Scientist: The target is a DUF374 domain-containing protein from Alphaproteobacteria: MIKKILQHEYVQEFIGWMIAFYIKICFNTSLWYMKNDEEIKKILKKNRRIIVIFWHNRLLMAAYCWNYNKPFKMLISSHRDGRIISNAVAYLGIQTIKGSSNKNKISSAKEILNNLRMHNVIGITPDGPRGPKEKIKDGIISLLKKTNATIIPLSYSAKFKFRFNSWDKFIFVTPFNKFVAVWGNAIEYNKRKKIEENLNIIQNELNRVTKLSENLSK

The starting nanobody, numbered sequentially along its chain, is: EVQLVESGGGLVQAGGSLRLFCAASGFIIFFYNMAWLRQAPGKRREWVAMIRGLGNGNYADSVKDRFTISRDNAKNTVSLQMNSLKPEDTAIYFCAASKYYYAYDPSYYDHWGQGTQVTVSS

The predicted pose of the binder on its target:
């Protein structure tokens, strides 16, 4: 019984390591182009609370889009799949915040705010972990109101890719590739606008940079 | 076994240039993010420059546009070209290697060189 539990955790750690190794090979054999990163650099200098958003299907190489001298943490589910992702990004030097696995959702929001107060940048997949695909959930607005954070969208694409047959159409990439990452414009919660209107602004900007990354990576 | 050996340090006047070299043995730098850190007297070791993947250098604000990091994966070496040197650049410069992509804090480095002294006189 105890050996099975330990082996299960070691299996998850090994899978995480294998994913990180694959990601390193993809990065180190490929050309990377970063577009519109002046926006994120400008915001970083203003000492603001920053939330980076990217689609769940872009999770594989998302870590390599963060290339700035400021701590970055990813909000990760505490389910089995989240543990594998957390192990993988840890081998890349990225810390994680555990998400909805806790029965206490207030604890998760509190941890996010504490990290933002310490000037840690938080990465979130606003359509995850369960979708629907590329649809921003209302929870992001509540988080913005509580944290007074600035959202900045991020997306990437690659010349050679394929999509898993999954709810998010997860993007898998190859070594010897061309990647284009695109930073969006910073977005702040607008109190003068309805919640739906704020969501649409965020949704449209993340979609815009996603399409741009796909067009530029061809 | 695993070694990083720095060379090229020395004394130089303000406004001058210096090129540091780092030779790695016992491991292949292709799989590592390579960096230069420095430690001035009485100060903590601080990140200076890092090179990841195919030639994408990142720099601390204090050295941006003056320093250039480069790597030669075939020769297993890393270099740091330092131009327009200032007295505040005086420090021991360390070559370091990290398996982690985000390695701005010294605690993230797996392998370290012994360091080479750079002294910039006014």
């Amino acid at each position: 019984m105890i050996k099975k539990i330990l082996q299960h955790e070691y299996v998850q750690e090994f899978i995480g390591w294998m994913i990180a190794f694959y990601i390193k090979i993809c990065f180190n054999t490929s050309l990377w182009y970063m577009k519109n990163d002046e926006e994120i650099k400008k915001i970083l200098k203003k000492n603001r609370r920053i939330i980076v958003i990217f689609w769940h299907n872009r999770l594989l190489m998302a870590a390599y889009c963060w290339n700035y001298n400021k701590p970055f943490k990813m909000l990760i589910s505490s389910h089995r799949d989240g543990r594998i992702i957390s192990n993988a990004v840890a081998y890349l030097g990225i810390q994680t915040i555990k998400g909805s696995s806790n029965k206490n959702k207030i604890s998760s929001a509190k941890e996010i705010l504490n990290n933002l107060r310490m000037h840690n940048v938080i990465g979130i997949t606003p359509d995850g972990p369960r979708g629907p695909k590329e649809k921003i959930k209302d929870g992001i607005i509540s988080l913005l109101k509580k944290t007074n954070a600035t959202i900045i969208p991020l997306s990437y694409s690659a010349k050679f890719k394929f999509r898993f047959n999954s709810w998010d159409k997860f993007i898998f990439v190859t070594p010897f590739n061309k990647f284009v990452a695109v930073w969006g414009n910073a977005i702040e919660y607008n109190k003068r606008k309805k919640i739906e209107e704020n969501l649409n602004i965020i949704q449209n900007e993340l979609n815009r940079v996603t399409k741009l990354s796909e067009n530029l990576s061809k | 076994e695993v070694q990083l050996v720095e060379s090229g340090g020395g004394l130089v006047q303000a406004g001058g240039s210096l090129r540091l070299f780092c030779a790695a043995s016992g491991f292949i730098i292709f799989f590592y993010n390579m960096a230069w850190l420095r430690q001035a007297p009485g100060k903590r070791r601080e990140w200076v420059a890092m090179i990841r993947g195919l030639g994408n250098g990142n720099y601390a604000d204090s050295v941006k546009d003056r320093f250039t990091i480069s790597r030669d994966n075939a020769k297993n070496t890393v270099s740091l070209q330092m131009n327009s040197l200032k007295p505040e650049d005086t420090a021991i410069y360390f070559c370091a290697a990290s398996k982690y992509y985000y390695a701005y804090d010294p605690s993230y480095y797996d392998h370290w060189g012994q360091g080479t002294q750079v002294t910039v006189s006014s």

Where do they meet?

Colleague: Mainly on target helices and loops around Phe27, Tyr64, Asn67 and Leu92. All structures and binding outcomes here are computed, not measured.

Scientist: The opening round makes binder edits p.Tyr101Phe and p.Tyr102Asn in CDR3. Tyr101 touches target Phe27 and Tyr64, Tyr102 touches Trp66 and Ile94, and both backbones hydrogen-bond to target Leu92. Would this bind less well than the start?

Colleague: Yes, less well, by prediction. No reliable pose emerges, so contacts cannot explain why.

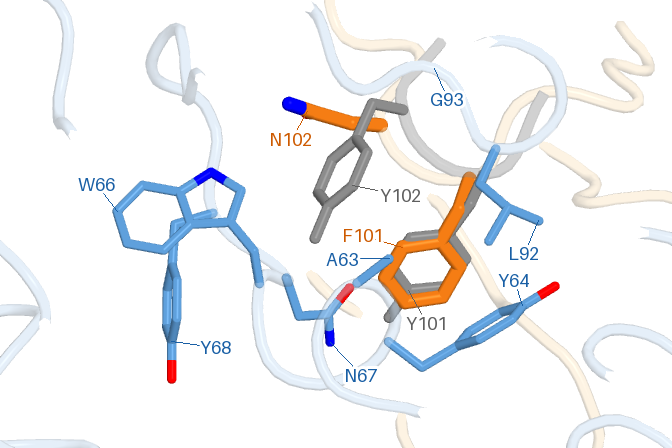
Edits p.Tyr101Phe and p.Tyr102Asn, old side chains gray and new orange, with target residues including Tyr64 and Trp66 blue. Dashes in these pictures mark polar contacts in a single prediction; some don't hold up in repeat predictions, and the text doesn't count them.

Scientist: Take p.Phe30Leu with p.Tyr101Phe. Phe30 in CDR1 rests against target Asn28 and Thr29, while Tyr101 hydrogen-bonds to Tyr64's backbone. Tighter or looser?

Colleague: Predicted looser, with placement uncertain. Leucine may cover that patch less fully, but neither edit is isolated.

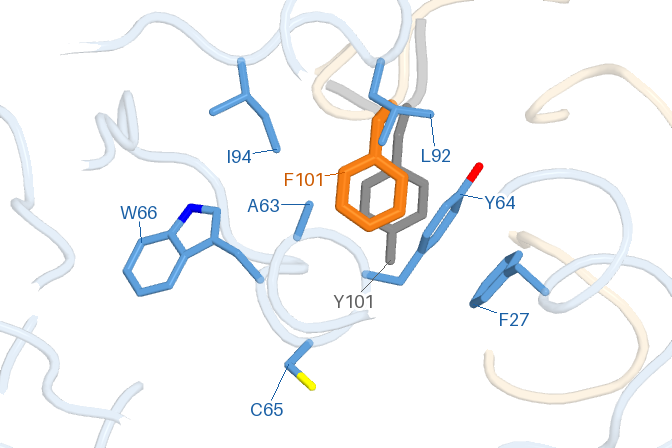
Edit p.Tyr101Phe beside target Phe27 and Tyr64.

Scientist: With p.Asn58Pro and p.Tyr101Asp, we replace CDR2's Asn58, which hydrogen-bonds to target Asn67, and the ring against target Tyr64. Does the hold change?

Colleague: Yes, the predicted hold is far weaker, with no dependable pose. Proline lacks asparagine's hydrogen-bond donors, and burying aspartate's charge could be costly.

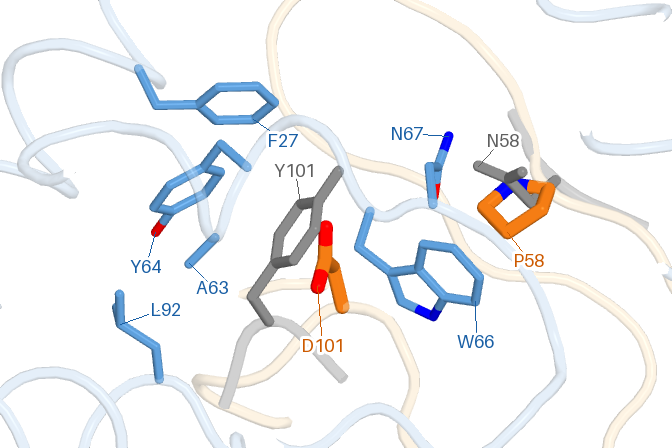
Edits p.Asn58Pro and p.Tyr101Asp, overlaid on the earlier pose, near target Tyr64 and Asn67.

Scientist: Do p.Tyr100Pro and p.Tyr102Arg enhance binding? Tyr100 lies against target Tyr91, Leu92 and Gly93, and Tyr102 against Trp66 and Ile94.

Colleague: No, predicted binding falls sharply. The pose is unresolved, but proline might distort the binder backbone that pairs with target Leu92.

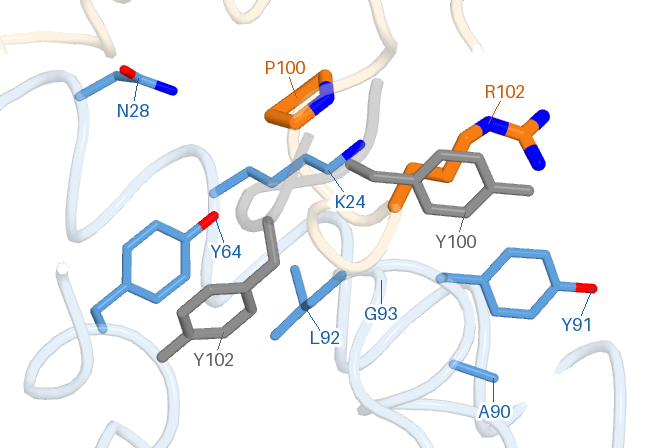
Edits p.Tyr100Pro and p.Tyr102Arg, overlaid on the earlier pose, near target Tyr91 and Leu92.

Scientist: Would you expect p.Arg52Asp and p.Tyr100Ser to help? Arg52 touches target Phe27 and hydrogen-bonds to Asn67; Tyr100 covers target Tyr91 through Gly93.

Colleague: No, they are expected to hinder engagement greatly. New contacts are uncertain; short, negative aspartate probably cannot replace arginine's reach and donors.

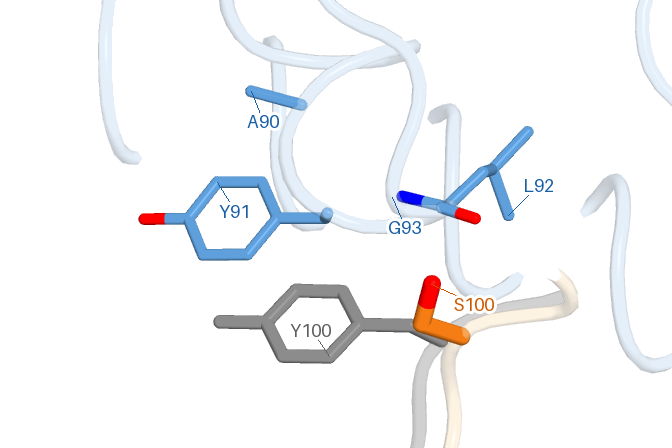
Edit p.Tyr100Ser, overlaid on the earlier pose, near target Tyr91 and Leu92.

Scientist: This round pairs p.Leu54Phe with p.Tyr101Phe. Leu54 meets target Thr29 and Ser30; Tyr101 meets Phe27 and Tyr64. Would it bind less well?

Colleague: Yes, far less well in the prediction, without a trustworthy pose. A ring at binder position 54 may be too bulky.

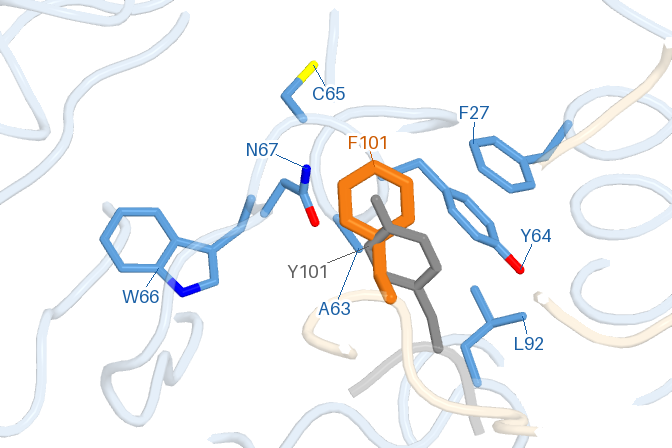
Edit p.Tyr101Phe near target Phe27, Tyr64 and Trp66.

Scientist: What about p.Tyr100Phe and p.Tyr104Val? Tyr100 sits against target Tyr91 through Gly93, and Tyr104 against Tyr68 and Asn69. Tighter or looser?

Colleague: Looser, as computed. The geometry is unclear, though valine may be too short to replace the ring at binder position 104.

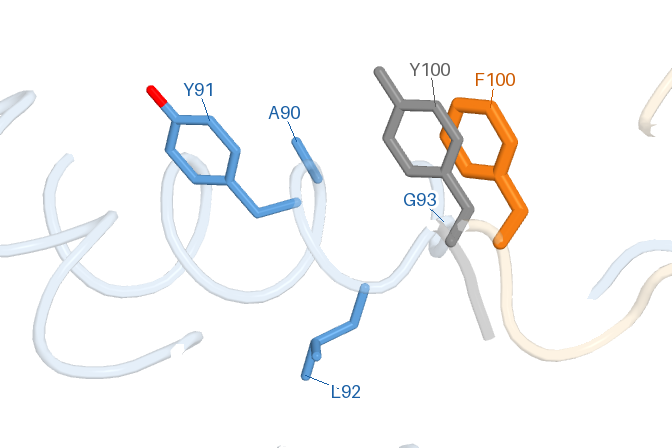
Edit p.Tyr100Phe beside target Tyr91 and Leu92.

Scientist: If p.Leu54Gln and p.Tyr102His replace the leucine on target Thr29 and Ser30 and the tyrosine on Trp66 and Ile94, does the hold differ?

Colleague: Yes, the modelled hold weakens, and no clear pose results. Both replacements are more polar and may pack less favorably.

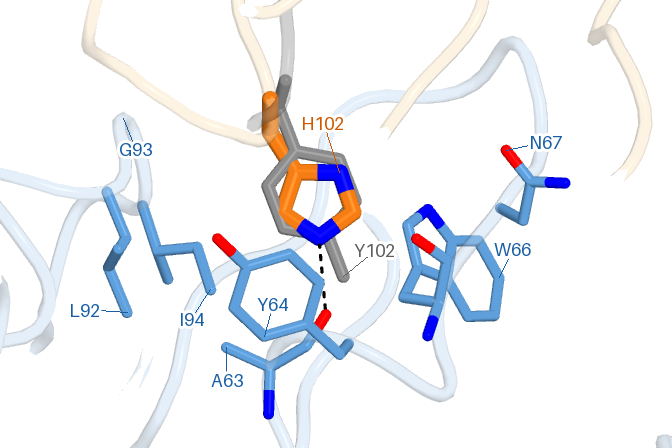
Edit p.Tyr102His near target Trp66 and Ile94.

Scientist: Still from the start, do p.Tyr100Lys and p.Tyr104Phe enhance binding? The old rings touch target Tyr91 through Gly93, and Tyr68 and Asn69, respectively.

Colleague: Yes, predicted binding improves, making this the running best. Lys100 retains target Leu92 and Gly93, and Phe104 keeps both partners. Binder Arg52 gains hydrogen bonds to the target backbone at Tyr64 and Trp66. Meanwhile, binder Tyr101 loses its Phe27 contact and Tyr64 hydrogen bond, and Tyr102 leaves target Trp66. The loops may settle better overall, through either edit or both.

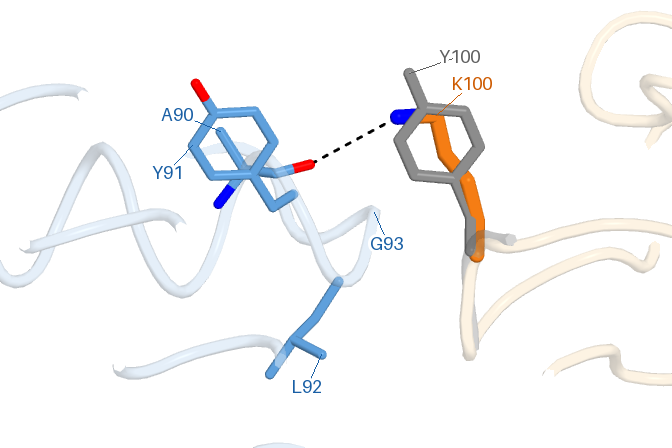
Edit p.Tyr100Lys beside target Leu92 and Gly93.

Scientist: From there, would p.Tyr102Asn and p.Phe104Tyr help? Tyr102 now touches target Lys70 and Pro71; Phe104 touches Tyr68 and Asn69.

Colleague: No, they are predicted to hinder engagement. Placement is uncertain, but losing the ring at binder position 102 plausibly costs packing.

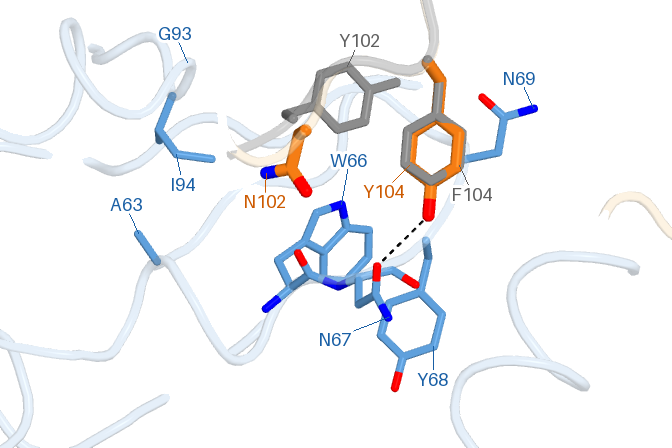
Edits p.Tyr102Asn and p.Phe104Tyr near target Trp66, Tyr68 and Asn69.

Scientist: Consider p.Met50His and p.Tyr101Leu. Met50 only grazes target Asn67, while Tyr101 now contacts target Ala63, Tyr64, Trp66, Gly93 and Ile94. Would this bind less well than the running best?

Colleague: No, it is predicted to bind far better, and both edits stay. His50 hydrogen-bonds to target Asn67. Leu101 nestles against target Ala63, Tyr64, Leu92 and Ile94, keeping the backbone bond to Leu92. The added polar partner and the compact hydrophobic fit may both contribute.

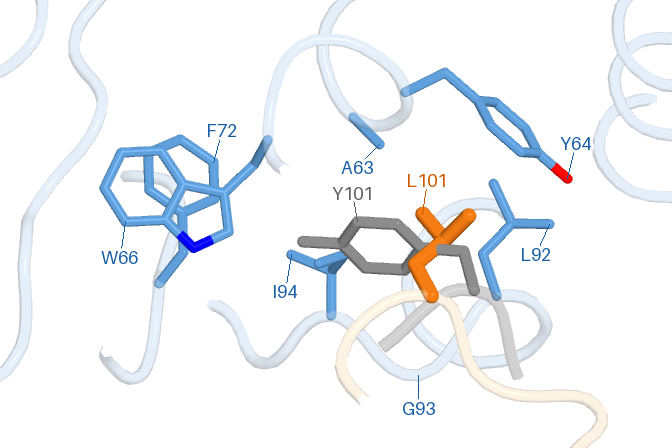
Edit p.Tyr101Leu among target Ala63, Tyr64, Leu92 and Ile94.

Scientist: Then p.His50Gln and p.Asn58His change two residues that hydrogen-bond to target Asn67. Tighter or looser?

Colleague: Far looser, by prediction. Gln50 hardly reaches Asn67; His58 keeps a hydrogen bond to it but loses the one to its backbone. Exact geometry seems to matter here, beyond polarity alone.

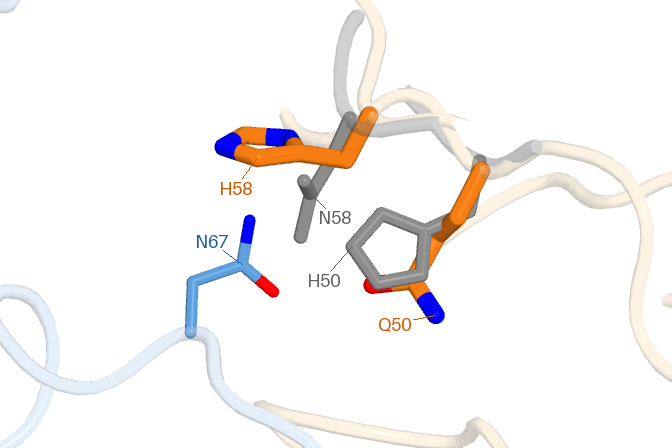
Edits p.His50Gln and p.Asn58His around target Asn67.

Scientist: Do p.Arg52Asn and p.Leu54Gln alter the hold? Arg52 lies against target Phe27 and Asn67 and bonds to the Tyr64 and Trp66 backbones; Leu54 touches target Thr29 and Ser30.

Colleague: Yes, the computed hold weakens greatly, leaving no credible pose. Asparagine is probably too short to bridge arginine's partners.

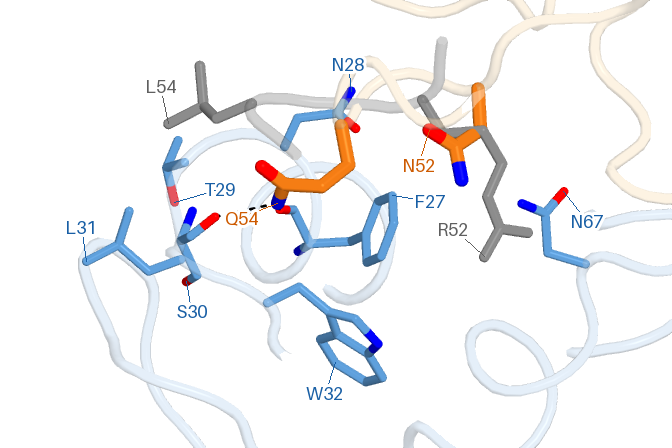
Edits p.Arg52Asn and p.Leu54Gln near target Phe27, Ser30 and Asn67.

Scientist: Do p.Phe31Met and p.Leu101Ser enhance binding? Phe31 touches target Ile25; Leu101 touches target Ala63, Tyr64, Leu92 and Ile94.

Colleague: Yes, modelled binding improves, and both join the running best. Met31 spreads over target Phe21, Lys24, Ile25 and Asn28. Ser101 still meets Ala63 and Tyr64 and adds a hydrogen bond to Leu92's backbone, while binder Leu54 leaves target Thr29. Flexible methionine may follow the helix better, and serine's bond may offset lost packing.

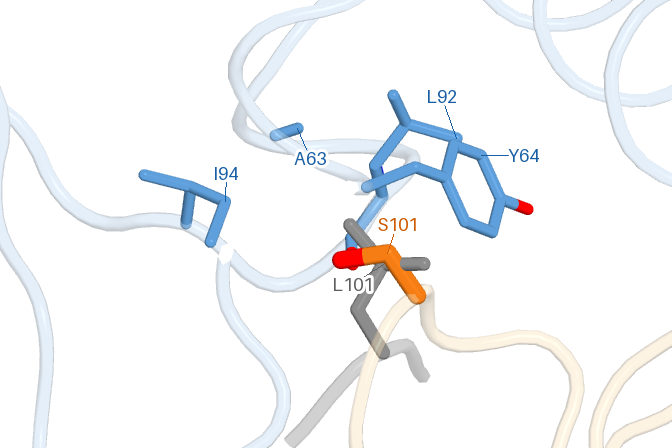
Edit p.Leu101Ser beside target Ala63, Tyr64 and Leu92.

Scientist: Would p.His50Tyr and p.Gly53Gln help? His50 hydrogen-bonds to target Asn67, and Gly53 just brushes target Phe27 and Asn28.

Colleague: No, expected engagement is far worse. The pose is unreliable, but either larger side chain could crowd the interface.

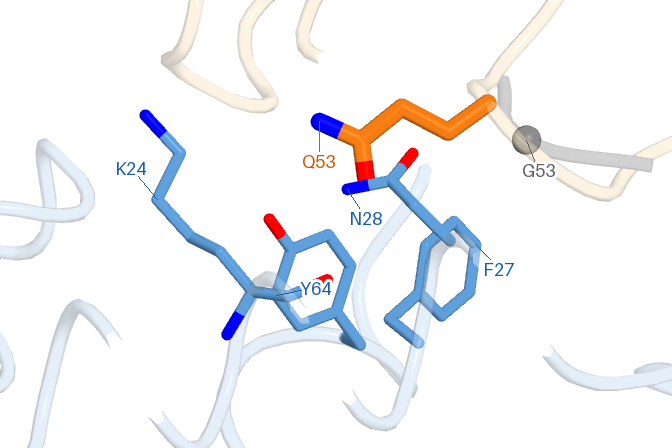
Edit p.Gly53Gln, overlaid on the earlier pose, near target Phe27 and Asn28.

Scientist: Which design comes out best?

Colleague: The one with p.Phe31Met, p.Met50His, p.Tyr100Lys, p.Tyr101Ser and p.Tyr104Phe, which has a confidently modelled interface and is predicted to bind far better than the start: EVQLVESGGGLVQAGGSLRLFCAASGFIIFMYNMAWLRQAPGKRREWVAHIRGLGNGNYADSVKDRFTISRDNAKNTVSLQMNSLKPEDTAIYFCAASKKSYAFDPSYYDHWGQGTQVTVSS

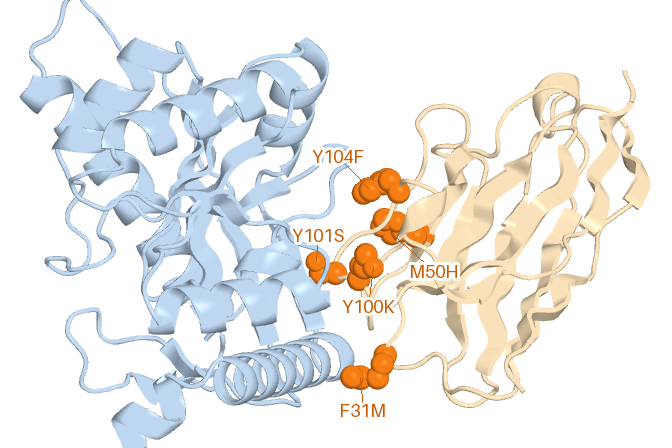
The final complex, target pale blue and binder pale orange, with changed side chains as orange spheres.

Scientist: What does this target want from a binder?

Colleague: The predictions favor binder His50 and Asn58 hydrogen-bonding to target Asn67, with the long Arg52 reaching the nearby target backbone. In CDR3, they favor backbone pairing with target Leu92, leucine or serine at 101, and aromatic rings at 102 and 104, while 100 accepts lysine. Hydrophobic Phe30, Met31 and Leu54 cover the target's Phe21 to Ser30 stretch.

Because edits come in pairs, individual preferences remain inferences. Still, the predictions argue against shortening binder Arg52, adding bulk at 50, 53 or 54, placing proline at 58 or 100, and putting phenylalanine or aspartate at 101.